# Fitting a helical minibinder to a bacterial DNA-binding protein

The starting design is an 87-residue minibinder with two helices, set against a helix-turn-helix DNA-binding protein from Corynebacterium.

Target sequence: MSTEDKRRSPEPAWLLNITTDSRHAIAQRLGISHTKLNRQINGTTPLTADLVLNIAHAYKADPIRALLQAGKLTPSDMRPYSAANNALAALTNKTLLQELLRREPVEGD

Starting binder: DDDDDDDDGSPAGRSERYLRKYVAAYFKLKMTEANLKIVNKMLKKAKASGGGSKKLIRLLTKLAKRLIAKAKRLKKRMKRLMKKLAQ

Modelled complex:
Amino acid sequence: MSTEDKRRSPEPAWLLNITTDSRHAIAQRLGISHTKLNRQINGTTPLTADLVLNIAHAYKADPIRALLQAGKLTPSDMRPYSAANNALAALTNKTLLQELLRREPVEGD
Amino acid sequence: DDDDDDDDGSPAGRSERYLRKYVAAYFKLKMTEANLKIVNKMLKKAKASGGGSKKLIRLLTKLAKRLIAKAKRLKKRMKRLMKKLAQ
């Protein structure tokens, strides 16, 4: 990416994947300073995880994808959760019930 | 709440810890929602068996209620963690 494109930098990808609203509209929606939002988006101050999360939640976007795209999480940070995303769909109904009861014990068993 | 032993007390360390807890709660919520969907499918099948095992239906109903309660707690935890991240 050439430094000659600094006249008007495009919005960061993590933000464009959430919304096409203007920065003014985003700041209004969040109830935060337009200046604070601009500084973080432009890189003048460090981008915070709370801003990324608040924008993702305000626009009902995937917060984990937003954090990854914004660089607040790395793929290595996600490693503990790859197995937790596994569906139980391949198990028979009996085995599935046994596993669910092992994970969520209920009274009387 | 399961693992909380890597904090150096700094603002950056505390913020990183809250973010990790948020991510953990998010995935526990997604797992809980997936398990609830499975339990609801099993409940529908058990009821369609024309009064099959009433013990099985009671067990699945109890399990569904626990999963609903767990999902509610996880959503509240995620909201609290977002507030702490704003610090």

On the binder's first helix, Leu19, Tyr22, Val23, Tyr26 and Phe27 cover a largely hydrophobic target patch that includes Leu53, Pro63, Ile64, Leu67 and Tyr81. The second helix meets the target's C-terminal loop around Glu104 and Val106. All structures and binding effects here are predictions, not measurements, and may be mistaken.

## Along the first helix

What does serine in place of the binder's Ala24 do? The variant ranks about level with the start, which remains the running best. Alanine rests against the target's Tyr81 and serine only grazes it, so this contact seems to matter little.

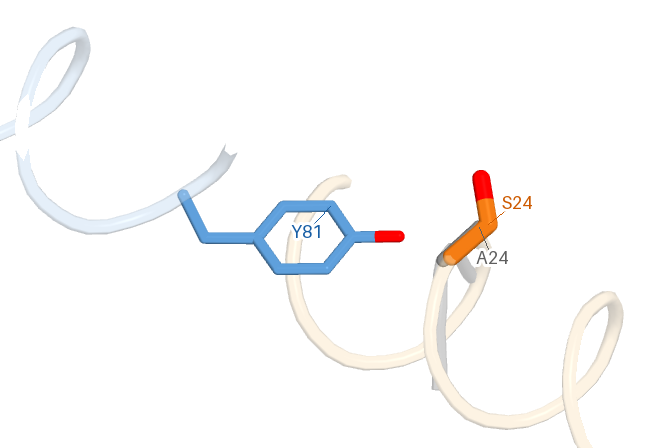
Serine in place of Ala24 beside Tyr81, with the old side chain gray, the new one orange and target residues blue. Throughout, dashed lines are the polar contacts of just the one model drawn; some don't hold up in repeat predictions, and the text doesn't count them.

How about glutamate in place of Ser15? This replacement is expected to enhance affinity greatly, and it becomes the running best. Serine has no lasting contact with the target. Glutamate reaches the target's Ala49, packing against it and hydrogen-bonding to its backbone, and forms a salt bridge with Lys72. Its length and negative charge probably turn an idle position into an anchor.

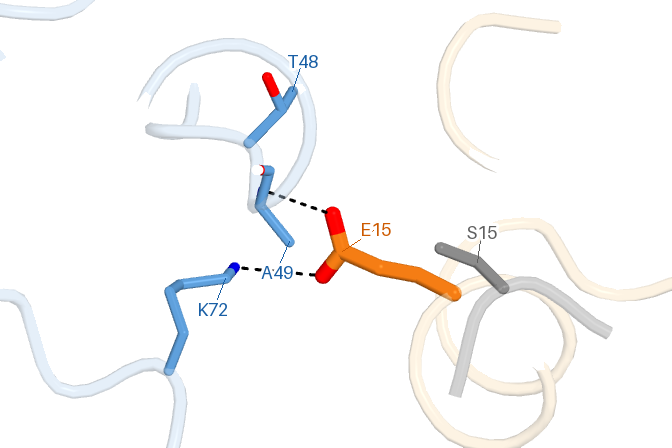
Glutamate in place of Ser15, with the target's Thr48, Ala49 and Lys72.

What happens with arginine in place of Glu15, valine in place of Phe27 and tryptophan in place of Leu63? The variant ranks far lower and is dropped. Arginine loses all of glutamate's contacts, and its charge is a poor match for the target's Lys72. Valine keeps the target's Tyr81 but gives up Ile64 and Met78. The binder shifts, with tryptophan meeting the target's Leu96 and Leu100 instead of Glu104 and Val106. Any of the three could contribute.

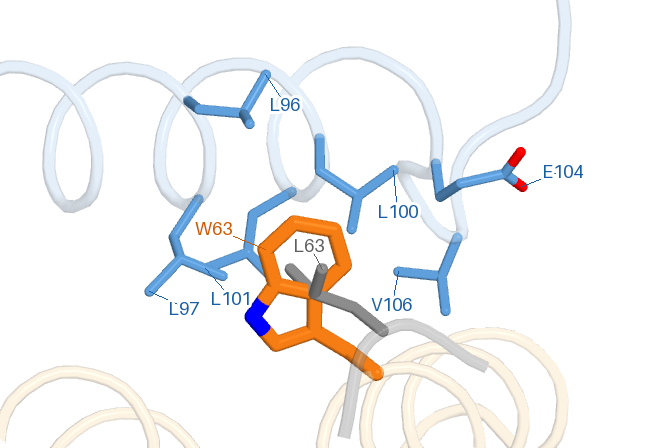
Tryptophan in place of Leu63, with the target's Leu96, Leu97, Leu100, Leu101, Glu104 and Val106.

## The binder's ends and the interface margins

What does asparagine in place of the binder's Leu85 do? It is predicted to destabilize the complex severely and is not kept. Leucine only brushes the target's Asp50 and Leu53, and asparagine just Asp50, a change too small to explain the result. Elsewhere, the binder's Leu19 loses the target's Lys72 and Leu73, and the binder's Arg20 loses Asp77. Leucine may help seat the two helices together.

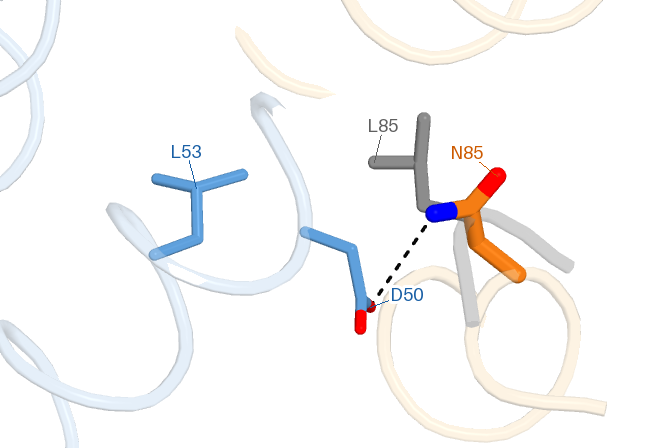
Asparagine in place of Leu85, with the target's Asp50 and Leu53.

How do arginine in place of Glu16, arginine in place of Lys55 and isoleucine in place of Met82 fare? Together they are expected to help, and all three enter the running best. Glu16 has no steady partner, whereas Arg16 forms a salt bridge with the target's Asp77. Arg55 grazes the target's Asp109, where lysine had no stable contact. Ile82 keeps the target's Leu53 but lets go of Asn54 and His57. The new charge pair is a plausible cause, though it is not tested alone.

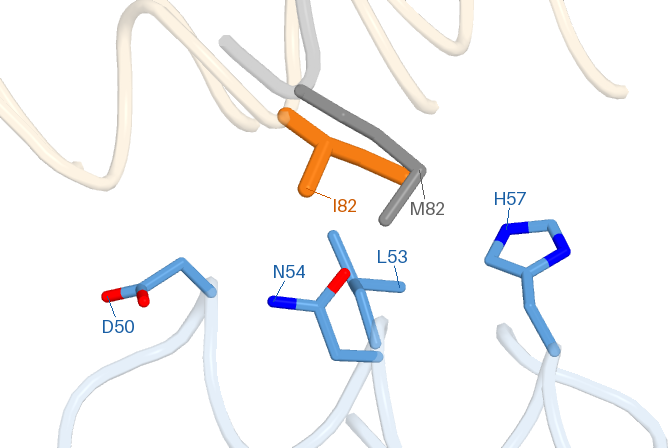
Isoleucine in place of Met82, with the target's Asp50, Leu53, Asn54 and His57.

Does leucine in place of the binder's Ile38 matter? No real change in affinity is expected, and isoleucine stays. Both pack against the target's Leu96, which appears to accept either shape.

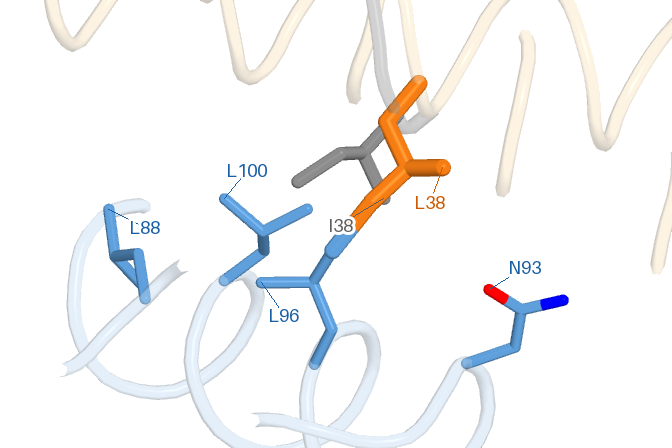
Leucine in place of Ile38, with the target's Leu88, Asn93, Leu96 and Leu100.

What about glutamate in place of Asp4, asparagine in place of Met31 and asparagine in place of Leu85? This variant ranks lower and is set aside. Positions 4 and 31 have no steady target contact before or after. Leu85 now packs against the target's Ala49 and Asp50, while asparagine merely skims Asp50. Given its earlier result alone, this replacement is the likeliest cause.

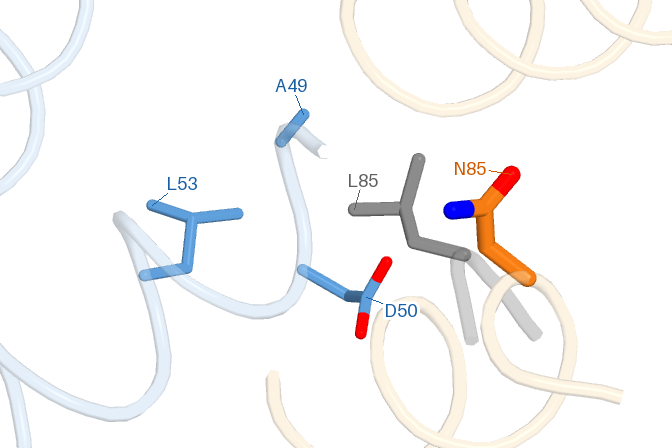
Asparagine in place of Leu85, with the target's Ala49, Asp50 and Leu53.

Does glycine in place of the binder's Asp8 register? The ranking hardly moves, so aspartate stays. The position lies in the acidic N-terminal tail, where neither residue engages the target.

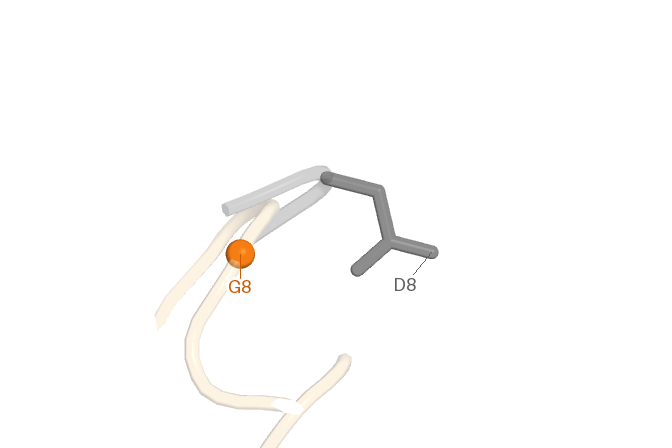
Glycine in place of Asp8, with no target residue close enough to show.

What follows from alanine in place of Met31, methionine in place of Lys70 and methionine in place of Ile82? The set is expected neither to help nor to hurt, and is not adopted. Position 31 stays out of contact, and position 70 loses its salt bridge to the target's Glu104. Met82 adds the target's Asn54 and His57 to Leu53, and the binder shifts. Gains and losses may cancel.

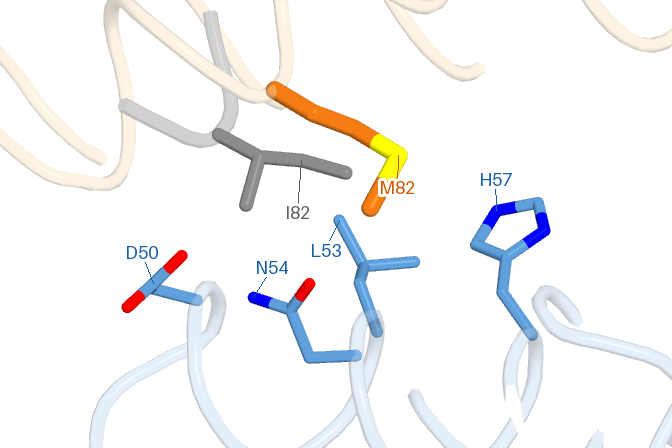
Methionine in place of Ile82, with the target's Asp50, Leu53, Asn54 and His57.

## The hydrophobic patch and the target's C-terminal stretch

How does tryptophan in place of the binder's Leu67 fare? It ranks about even, and leucine stays. The large ring trades the target's Glu104 for Leu100, a natural hydrophobic partner. However, the binder's Lys62 loses the target's Val106 and Arg66 loses its hydrogen bond to Pro105, perhaps offsetting any gain.

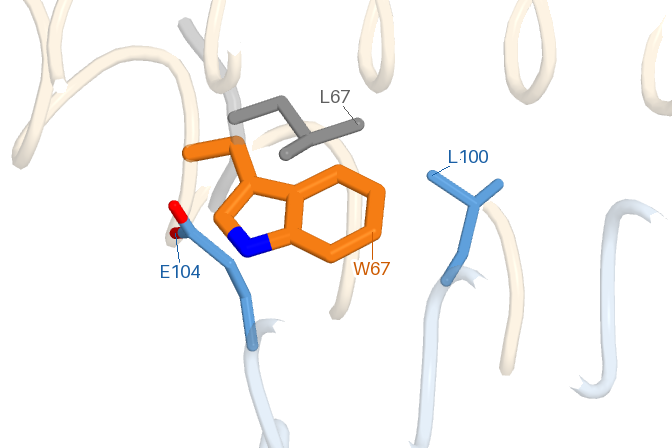
Tryptophan in place of the binder's Leu67, with the target's Leu100 and Glu104.

What about methionine in place of Arg16, arginine in place of Leu19 and isoleucine in place of the binder's Leu67? The combination is expected to hurt badly and is discarded. No reliable binding arrangement emerges, so the new contacts are unknown. Methionine cannot replace the salt bridge to the target's Asp77. Arginine puts a positive charge where Leu19 lay against the target's Ala49, Leu67 and Lys72, and isoleucine alters a position that touched Glu104. The first two look most suspect, but none is isolated.

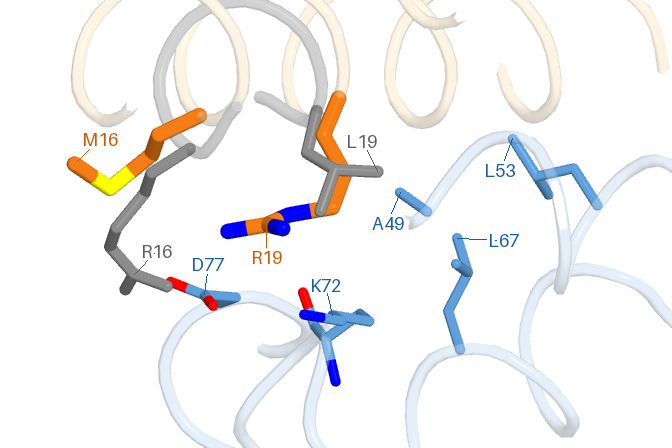
Arginine in place of Leu19 and methionine in place of Arg16, with the target's Ala49, Leu53, Leu67, Lys72 and Asp77.

What comes of proline in place of Ile38, glutamate in place of Leu59 and methionine in place of Leu63? Predicted stability is about unchanged, and the running best stands. The binder shifts, and proline, usually awkward in a helix, touches the target's Thr92 as well as Leu96. Glu59 swaps a faint contact with the target's Val106 for a salt bridge to Arg103. Met63 settles against the target's Leu96 and Glu99, where leucine only skimmed nearby residues. Other contacts are lost, so this may be an even trade.

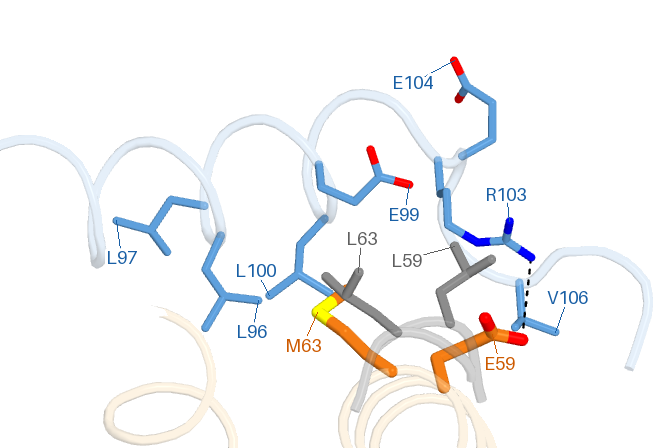
Methionine in place of Leu63 and glutamate in place of Leu59, with the target's Leu96, Leu97, Glu99, Leu100, Arg103, Glu104 and Val106.

How do tyrosine in place of Arg16, phenylalanine in place of Tyr26 and phenylalanine in place of Leu63 compare? They are expected to reduce affinity and are not kept. Tyr16 packs against and hydrogen-bonds to the target's Asp77, but the charge pairing is gone. Phe26 preserves the contacts with the target's Pro63 and Ile64. Phe63 moves onto the target's Leu96 and Leu100 as the binder shifts, much as tryptophan did. The missing charge or the bulkier ring could be responsible.

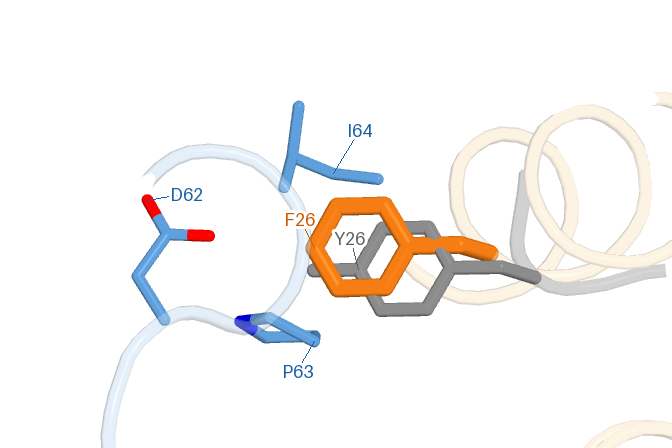
Phenylalanine in place of Tyr26, with the target's Asp62, Pro63 and Ile64.

What does asparagine in place of the binder's Arg66 change? The variant ranks much the same, and arginine stays. Arginine hydrogen-bonds to the backbone of the target's Pro105 and lies against Pro105 and Val106. The shorter asparagine does neither, which suggests that these loop contacts contribute little.

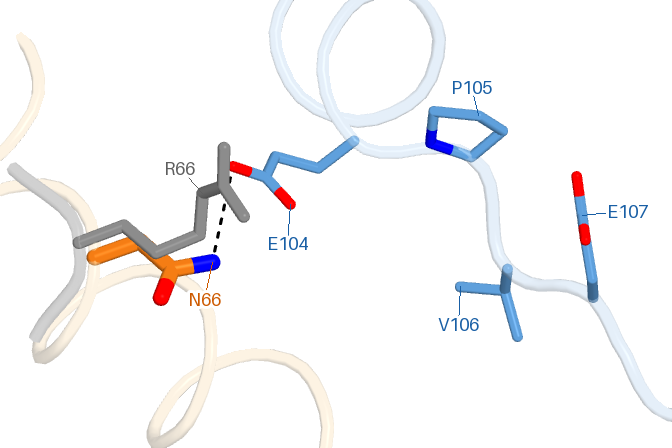
Asparagine in place of Arg66, with the target's Glu104, Pro105, Val106 and Glu107.

What about phenylalanine in place of Met31, proline in place of Arg66 and leucine in place of Ala86? The trio is predicted to destabilize the complex and is left behind. Phe31 gains packing with the target's Leu88, Ala89 and Thr92, while Leu86 touches Asp50 as alanine did. Pro66 loses the loop contacts. Since asparagine lost them without penalty, strain from proline in the helix is a likelier explanation, though the other replacements may contribute.

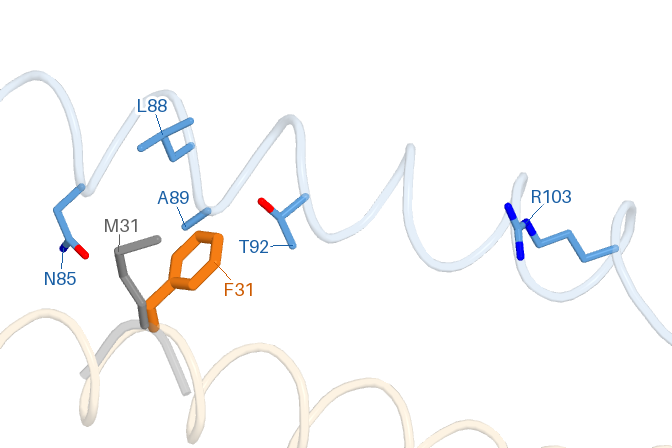
Phenylalanine in place of Met31, with the target's Asn85, Leu88, Ala89, Thr92 and Arg103.

Does leucine in place of the binder's Arg20 make a difference? Little effect on affinity is expected, and arginine stays. Arg20 only brushes the target's Asp77 and Tyr81, while leucine packs against Asp77. With the binder's Arg16 available to pair with that aspartate, a second positive charge may be dispensable.

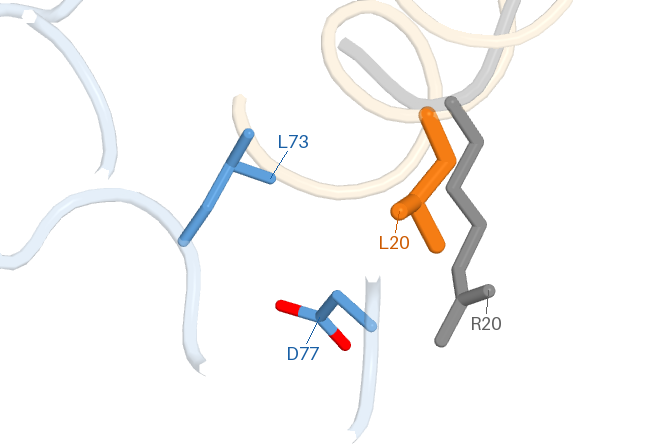
Leucine in place of Arg20, with the target's Leu73 and Asp77.

## What this target wants

The best design overall carries Glu15, Arg16, Arg55 and Ile82. It ranks far higher than the start, and its interface is predicted with confidence.

Final binder: DDDDDDDDGSPAGRERRYLRKYVAAYFKLKMTEANLKIVNKMLKKAKASGGGSKRLIRLLTKLAKRLIAKAKRLKKRMKRLIKKLAQ

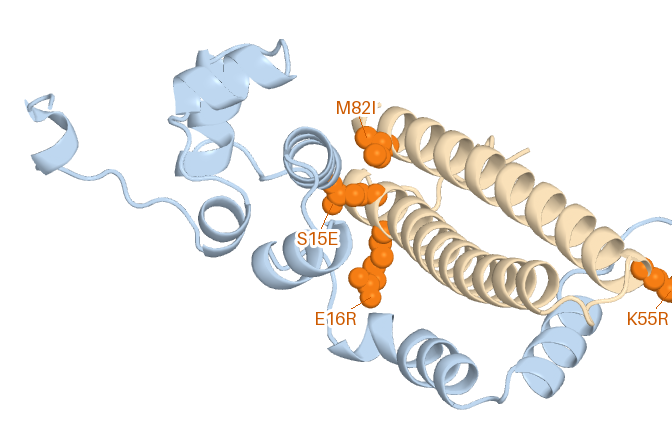
The final complex, with the target pale blue, the binder pale orange and side chains that differ from the start as orange spheres.

The predictions favor a hydrophobic first-helix face, built from the binder's Leu19, Tyr22, Val23, Tyr26 and Phe27, with matched charges at its edge. The clearest gain is glutamate at binder position 15, reaching the target's Lys72 and the backbone of Ala49. Arginine at 16, facing the target's Asp77, also looks useful, and leucine is favored over asparagine at 85. Binder positions 8, 20, 24, 38, 66 and 67 each tolerate the single replacement tried.

The predictions argue against asparagine at 85. Less certainly, because these came in combinations, they also disfavor positive charge at 15 or 19, an uncharged residue at 16, a small side chain at 27, an aromatic ring at 63 and proline at 66.